The target is a DUF2849 domain-containing protein from Alphaproteobacteria.

Target sequence: MALKIITANKVKNGAVVYLSAEKWSERINDSAVSSSEKEEKKLEEKAKKSVETQVVIDPYLIEVIQKNGNIVPTRYRELIRAKGPTTDPKLKKNN

Starting nanobody, numbered sequentially along the chain: QVQLQESGGGLVQAGGSLRLSCAASGTIYEIMLMGWYRQAPGKERELVAGIPNRGELYYADSVKSRFTISRDNAKNTVYLQMNSLKPEDTAVYYCAARVLGDGVYQYWGQGTQVTVSS

Predicted structure:
């Protein structure tokens, strides 16, 4: 049974975020994990509302596994997104 | 390092149109998401339109049906067509790009001024 979570980008600063039970977190380990189609639909509905209220952009489901208490994406591209720097975007003038 | 070059800003009367361009250069990494933000004096910067490399385009409610974002992948350039401009659209418009390399990085352009007179 595949485990899934929702990732997106924050509207304000483009940060990679993950849907938790209450809000969006930059920490993947805070993710709400879905293990059924019913739970997936609930997560997708919450993500859709977050797009409608302009909190995030481009939400989508990704497959994960749980390893030593951590949530680990199964796709390399998503592993890089999860482990990369989540620093605030820098305003650049003449850079 | 990624460089973002905006162009196309200026002064226009209400009801007019402008087209902003943002050309990305200086990276061998994948650009995952490009978008346009704007910031008016005394206000927080807001995302106006976004174009991810997958998924649906994003538009702020205040600009829906008036603004169109598009991308020319051959030129690594995104455009923002702004029609039916209002004085409330007056702001500095910033291009932004999220890049996937050995981590995830967010880059910003210098900004281009859009001024809409009544």

All structures and binding changes described here are a computational model's predictions, not experimental observations.

## Trial 1: M32D

Swapping M32D in the binder's CDR1 makes computed binding go up. The methionine only rested against target R81. Aspartate keeps that contact, forms salt bridges with target R77 and R81, and hydrogen bonds to target N9. A small carboxylate probably suits this basic helix face better than a nonpolar chain does. Elsewhere, binder Y37 gains a hydrogen bond to the target's G14 backbone, and binder Y59 and D61 bond to target Q54. This design becomes the current lead.

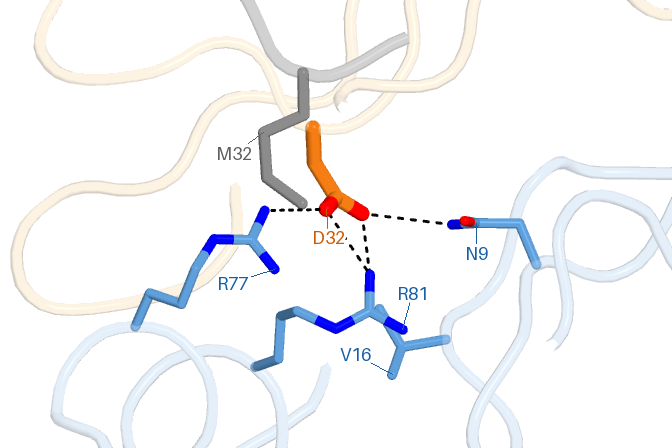
M32D beside target N9, V16, R77 and R81, with the old side chain gray, the new one orange and target residues blue. The close-ups each come from a single predicted structure, whose polar contacts are dashed; only those that persist from model to model count as bonds in the text.

## Trial 2: E30S + L33V + R54K + D102E

With E30S + L33V + R54K + D102E, the design is far inferior by the score. The model cannot place it reliably, so only the old contacts are informative. Serine cannot reproduce binder E30's salt bridge to target R77, and shorter side chains at binder 33 and 54 may fall short of target N9 and Y60. Binder D102 held target K83 through a backbone hydrogen bond. No swap can be singled out, and none is kept.

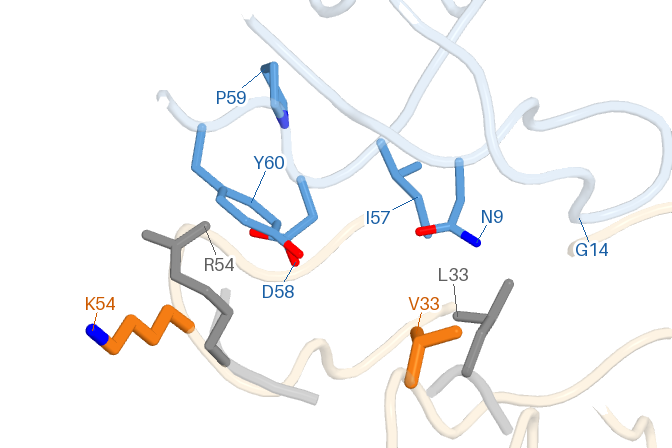
L33V and R54K with target N9, G14, I57, D58, P59 and Y60.

## Trial 3: G103V

G103V, in CDR3, lowers computed binding. The glycine grazed target I80 and T86, while valine grazes only I80, so the added bulk buys no real packing. The branched residue may restrict the loop, but the contacts say little about the cause. The current lead is unchanged.

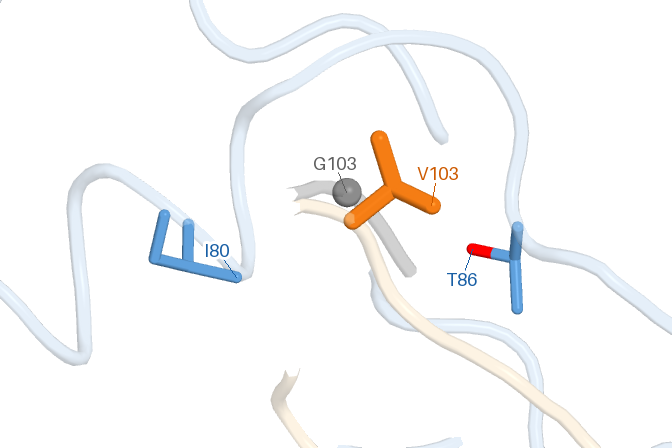
G103V with target I80 and T86.

## Trial 4: Y58F + G103V + V104Q

The combination Y58F + G103V + V104Q is superior by the score. In CDR2, phenylalanine gives up the tyrosine's hydrogen bond to target Q54 and its contact with V11, but still lies against Q54 and I57.

The binder repositions, and CDR3 changes partners. Binder V104 sat against target I80, R81 and G84 and paired with the T86 backbone, whereas Q104 rests on target A15. Binder V103 now pairs backbone to backbone with target V16. Binder R98 gains contacts with target N9 and V16, though it nears the like-charged R81, and binder D32 loses its bond to N9.

Since G103V alone was inferior, the gain appears to depend on one or both of its companions. All three swaps enter the current lead.

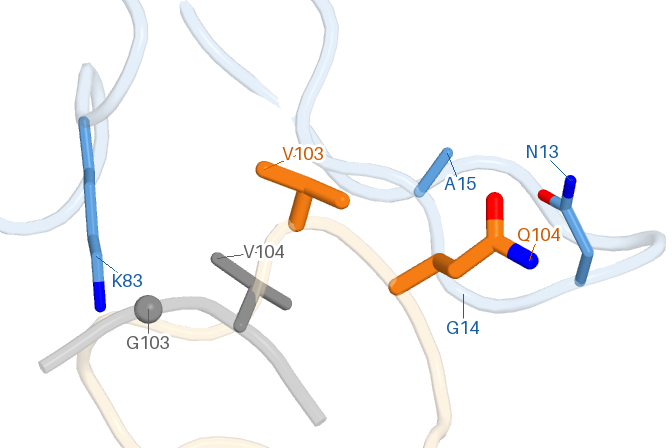
V104Q and G103V with target N13, G14, A15 and K83, the old binder laid onto the new pose.

## Trial 5: L33Y + N53Q + G101L

Computed binding drops sharply with L33Y + N53Q + G101L. Binder Y33 extends the leucine's contact with target N9 to G14 and I57, and Q53 skims target R77 much as asparagine did. Binder L101 meets target I80 and bonds to the T86 backbone, where glycine made only glancing contact. However, the pose moves and binder R98 lets go of target N9 and V16. The larger side chains may displace the binder despite their added contacts, and the swaps are dropped.

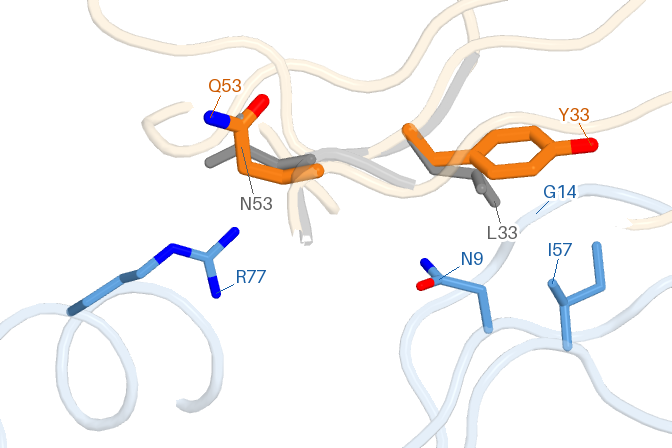
L33Y and N53Q with target N9, G14, I57 and R77, the old binder laid onto the new pose.

## Trial 6: E30M + F58L + L100Y + Y105E

E30M + F58L + L100Y + Y105E scores as far inferior to the current lead, which stays. No dependable pose emerges. The swaps remove the charge that paired with target R77, the ring against target Q54 and I57, and the ring against target N13 and G14. They also put a bulkier residue where binder L100 fitted among target R77, I80 and R81. Any of these could contribute.

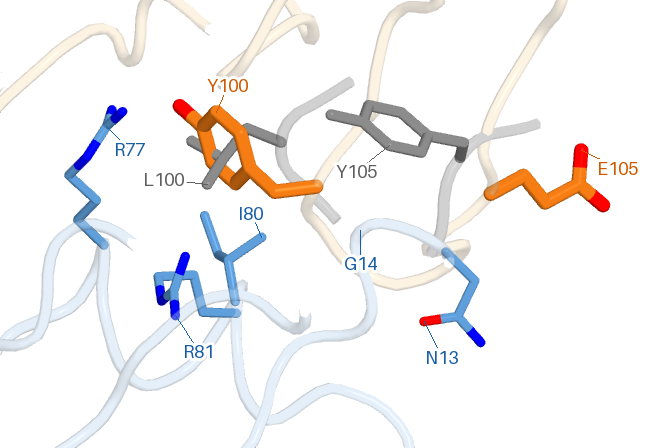
L100Y and Y105E with target N13, G14, R77, I80 and R81, the variant laid onto the earlier design's pose.

## Trial 7: G55A + F58N + D102S + Y105V

For G55A + F58N + D102S + Y105V, computed binding falls steeply. The complex is too uncertain to read. Binder G55 and D102 only brushed target D58 and V16, whereas F58 covered target Q54 and I57, and Y105 lay along target N13 and G14. Losing those aromatic surfaces is a plausible cause, though it is not isolated. Nothing carries forward.

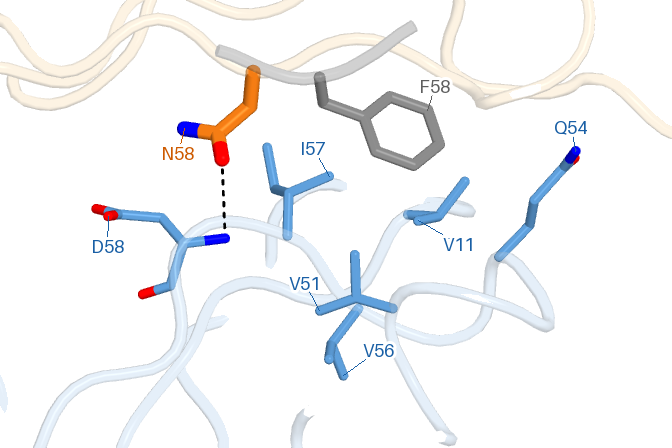
F58N with target V11, V51, Q54, V56, I57 and D58.

## Trial 8: E56K

E56K leaves computed binding essentially level. Both glutamate and lysine at this CDR2 position hydrogen bond to target D58 through the backbone, which probably explains why reversing the charge matters so little. A positive residue near a target acid brings no automatic reward, and no salt bridge appears here. The current lead keeps E56.

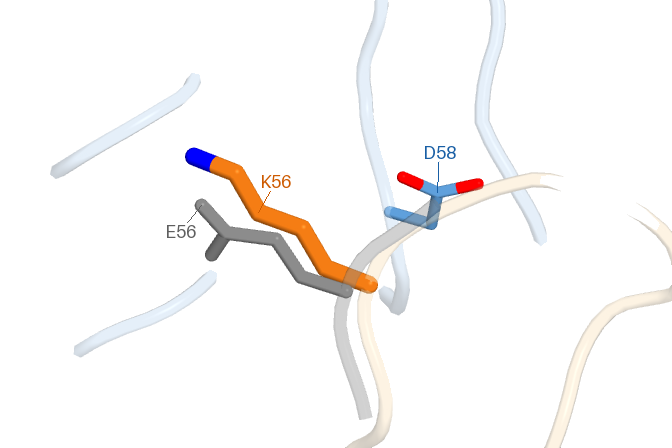
E56K with target D58.

## Trial 9: P52W + N53D + R54D + E56L

The CDR2 swaps P52W + N53D + R54D + E56L are far inferior by the score. The model finds no convincing placement. Binder R54 was close to target R77, so acids at 53 and 54 might seem attractive, but this loop also lies against the acidic target D58. Repulsion there could contribute, as could crowding where tryptophan replaces the compact proline touching D58. The current lead stands.

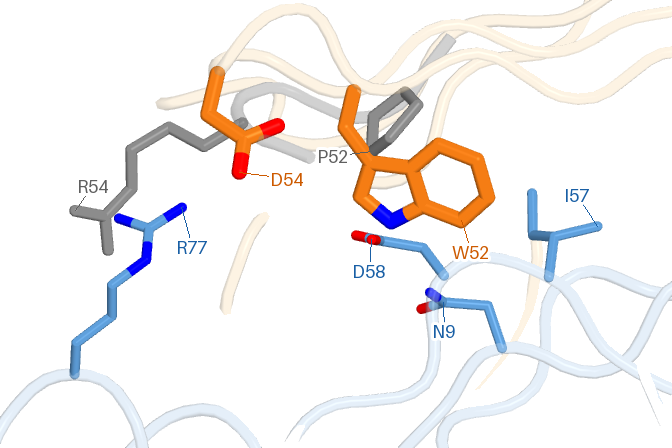
P52W and R54D with target N9, I57, D58 and R77, the variant laid onto the earlier design's pose.

## Trial 10: P52S + E56I + Q104I

P52S + E56I + Q104I sends computed binding down by a wide margin. Binder S52 adds a hydrogen bond to target D58, I56 touches D58 in place of the old backbone bond, and binder R54 gains a salt bridge to it. But the pose changes, and binder 104 leaves target A15 for a faint contact with T87. Hydrogen bonds from binder Y37, R98 and V103 to target V11, N9 and V16 disappear. These losses seem to outweigh the gains around D58, and the swaps are not kept.

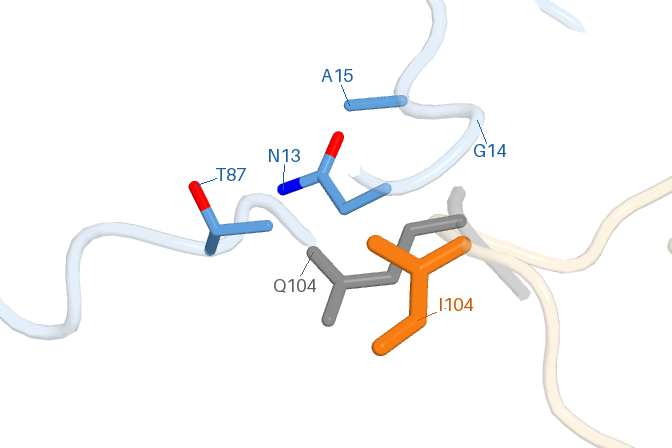
Q104I with target N13, G14, A15 and T87.

## Trial 11: D32N + P52A + N53S + V103Y

Computed binding goes up with D32N + P52A + N53S + V103Y. Binder N32 trades the aspartate's salt bridges for hydrogen bonds to target N9 and R81, so a charge is apparently not essential there. Alanine at 52 keeps the contact with target D58, and S53 hydrogen bonds to target R77, which asparagine only skimmed. Binder Y103 gives up the valine's backbone pairing with target V16 and lays its ring against K83 and G84.

The binder settles differently, bringing its Y29 onto target Y76 and I80 and its Y37 against target K12. Binder R98 releases target N9 and V16, and binder E56 loses its backbone bond to D58. Wider coverage of the target's helix may explain the gain, but no single swap can take credit. All four pass into the current lead.

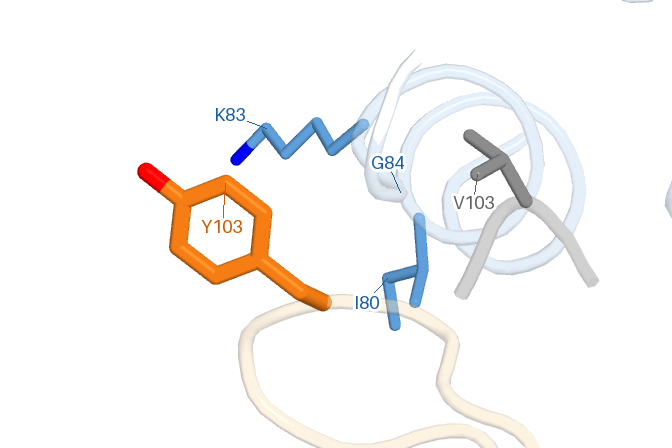
V103Y with target I80, K83 and G84, the old binder laid onto the new pose.

## Trial 12: L33K + S53D + R54Y

By the score, L33K + S53D + R54Y is greatly inferior. No trustworthy pose results. Lysine puts a charge where binder L33 nestled against target N9 and I57. Aspartate replaces the serine bonded to target R77, and tyrosine cannot keep binder R54's salt bridge to target D58. The harm cannot be apportioned, and the current lead remains.

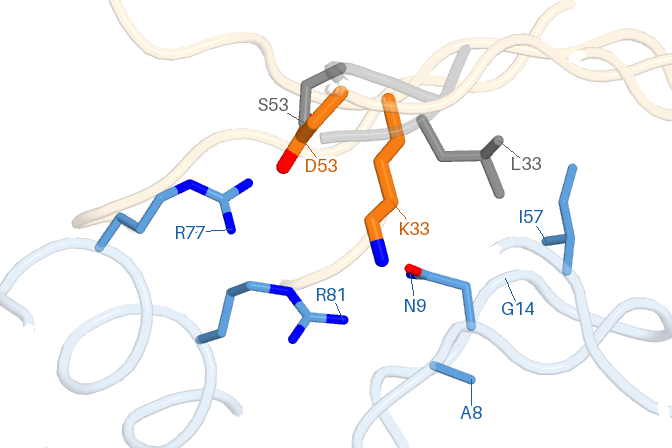
L33K and S53D with target A8, N9, G14, I57, R77 and R81, the variant laid onto the earlier design's pose.

## Trial 13: Y105R

On its own, Y105R cuts computed binding heavily. The CDR3 tyrosine lay against target P85, a favorable pairing of an aromatic ring with proline, while arginine finds no lasting partner. The binder moves, pulling its Y29 off target Y76 and I80 and breaking the bond from its N32 to target N9. New CDR3 contacts with target A15 and V16 do not compensate. The ring seems to help seat the whole binder, and Y105 stays.

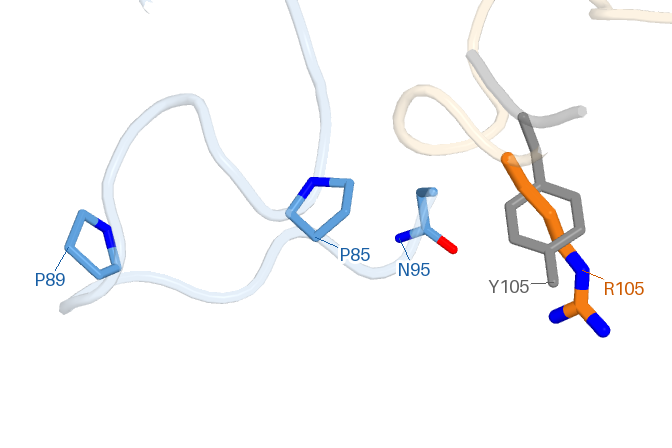
Y105R with target P85, P89 and N95.

## Trial 14: E30I + E56Q + L100E

E30I + E56Q + L100E takes computed binding far down. The model gives no reliable complex. Glutamine would relieve the like-charge approach of binder E56 to target D58, but isoleucine forfeits binder E30's salt bridge to target R77. Glutamate also replaces the leucine lying against target I80 and R81, a site that may need nonpolar bulk despite the nearby arginine. These swaps are set aside.

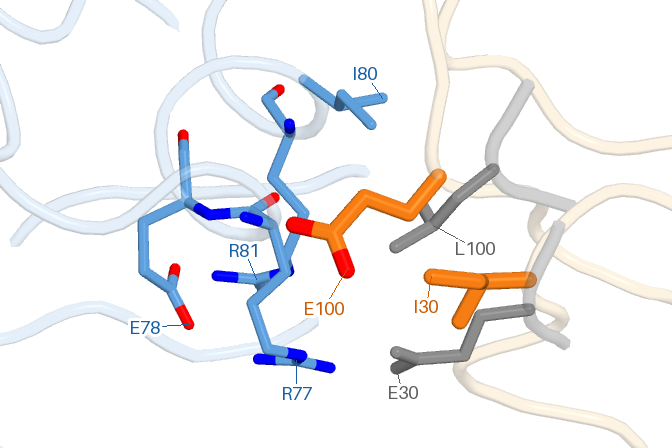
L100E and E30I with target R77, E78, I80 and R81, the variant laid onto the earlier design's pose.

## Trial 15: F58Y + Y103G + Q104V + Y105R

The design carrying F58Y + Y103G + Q104V + Y105R is much inferior by the score. Binder Y58 touches the same target V11, Q54 and I57 as phenylalanine. Glycine at 103 loses the ring's packing against target K83 and G84. Binder V104 keeps target R81 and adds backbone bonds to G84 and T86, but leaves V16. Binder R105 touches target T86 instead of P85. Y105R was already costly alone, so the others' share is unclear. None is adopted.

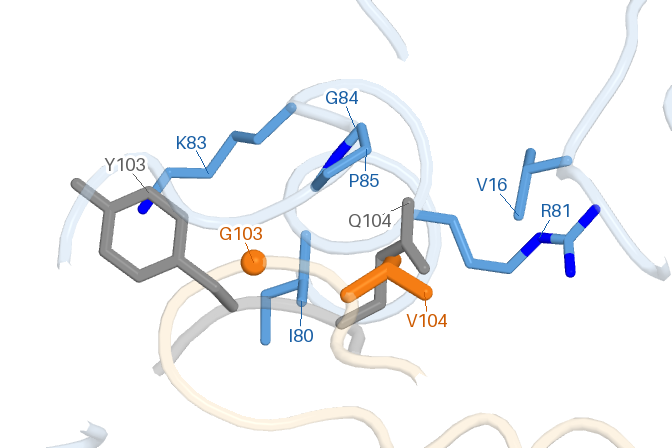
Q104V and Y103G with target V16, I80, R81, K83, G84 and P85.

## Trial 16: S53N + Y103G + Q104V

Computed binding declines severely with S53N + Y103G + Q104V. Binder N53 loses the serine's hydrogen bond to target R77, G103 only grazes the target's helix, and V104 again leaves target V16 while bonding to the T86 backbone. Binder Y29 also slips off target Y76, and binder L33 off N9. Since Y105 is intact here, suspicion falls on the 103 and 104 swaps shared with trial 15, though S53N may contribute. The current lead is retained.

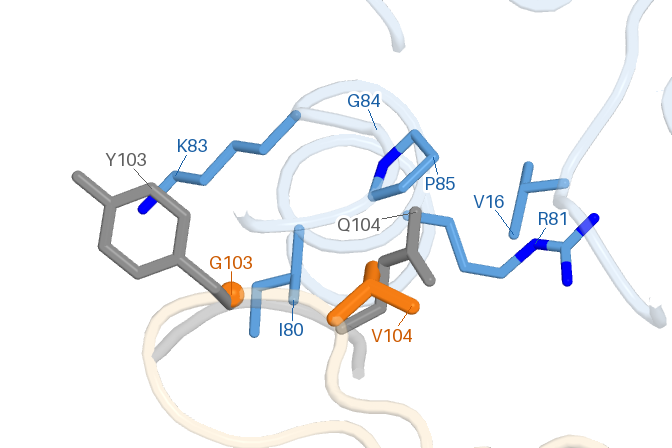
Q104V and Y103G with target V16, I80, R81, K83, G84 and P85.

## Trial 17: Y29W

The single CDR1 swap Y29W proves far inferior by the score. Tryptophan rests on target Y76 and I80 just as tyrosine did. Binder Q104 loses target R81, while binder R98 and L100 pick up target A15 and R77. These modest changes do not explain so large a drop, although the bigger ring may fit less well. Y29 is kept.

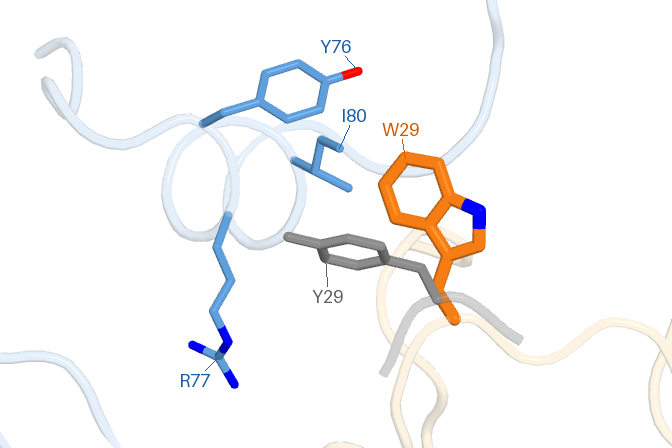
Y29W with target Y76, R77 and I80.

## Trial 18: E56L + F58Q + R98T

With E56L + F58Q + R98T, computed binding goes down substantially. Leucine keeps contact with target D58 without the charge repulsion. Binder Q58 retains target I57 and reaches V51 and the V56 backbone, but abandons V11 and Q54. Threonine appears too short to replace binder R98's hydrogen bonds to the target's N13 and G14 backbone, and only brushes N9. The binder shifts, with its Y29 leaving the helix and its N32 switching from target R81 to R77. The current lead holds.

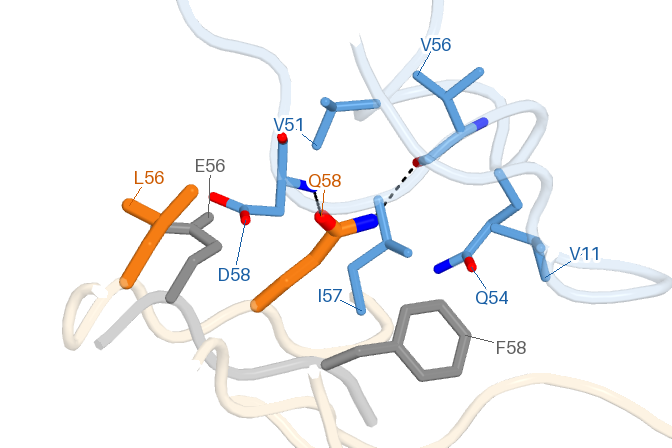
F58Q and E56L with target V11, V51, Q54, V56, I57 and D58.

## The best design and what the target favors

The best design comes from trial 11 and differs from the start by M32N + P52A + N53S + Y58F + G103Y + V104Q. It is far superior to the start by the score, and its interface is predicted with confidence.

Final sequence: QVQLQESGGGLVQAGGSLRLSCAASGTIYEINLMGWYRQAPGKERELVAGIASRGELFYADSVKSRFTISRDNAKNTVYLQMNSLKPEDTAVYYCAARVLGDYQYQYWGQGTQVTVSS

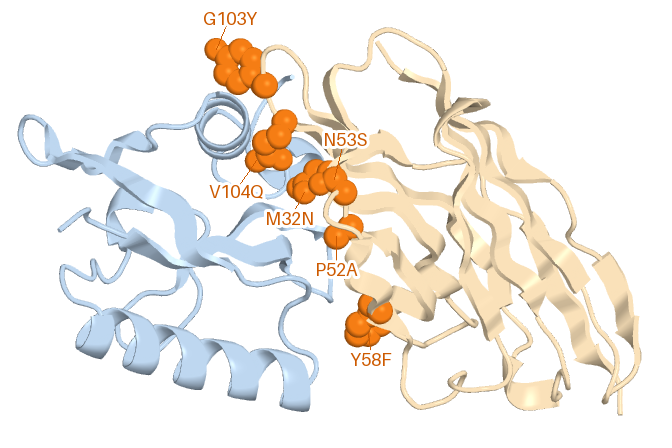
The whole final complex, with the target pale blue, the binder pale orange and side chains that differ from the start as orange spheres.

Along the target's Y76 to K83 helix and the loop after it, the predictions favor polar partners for the arginines and rings or nonpolar chains around them. Binder E30 and S53 engage target R77, and a short polar residue at binder 32, aspartate or asparagine, engages R81. Binder Y29 covers target Y76 and I80, L100 covers I80 and R81, Y103 covers K83 and G84, and Y105 covers P85. Binder Q104 spans target V16, R81 and G84.

Around the target's N9 to G14 stretch, the modelled interface relies on leucine at binder 33 and on long hydrogen-bond donors, framework Y37 and CDR3 R98, that reach the target's backbone. An aromatic ring at binder 58 suits target V11, Q54 and I57. Beside target D58, the best design has a small residue at binder 52 and a salt-bridging arginine at 54, while charge at 56 made little difference in the pose where it was tested alone.

The clearest swaps to avoid are Y29W and Y105R, each strongly unfavorable by itself. The predictions also caution against removing the acid at 30, the rings at 58 and 103, or the leucines at 33 and 100, though that evidence comes only from combined swaps. They favor preserving contact with the target's helix and strands together, since local gains repeatedly failed to make up for contacts lost elsewhere.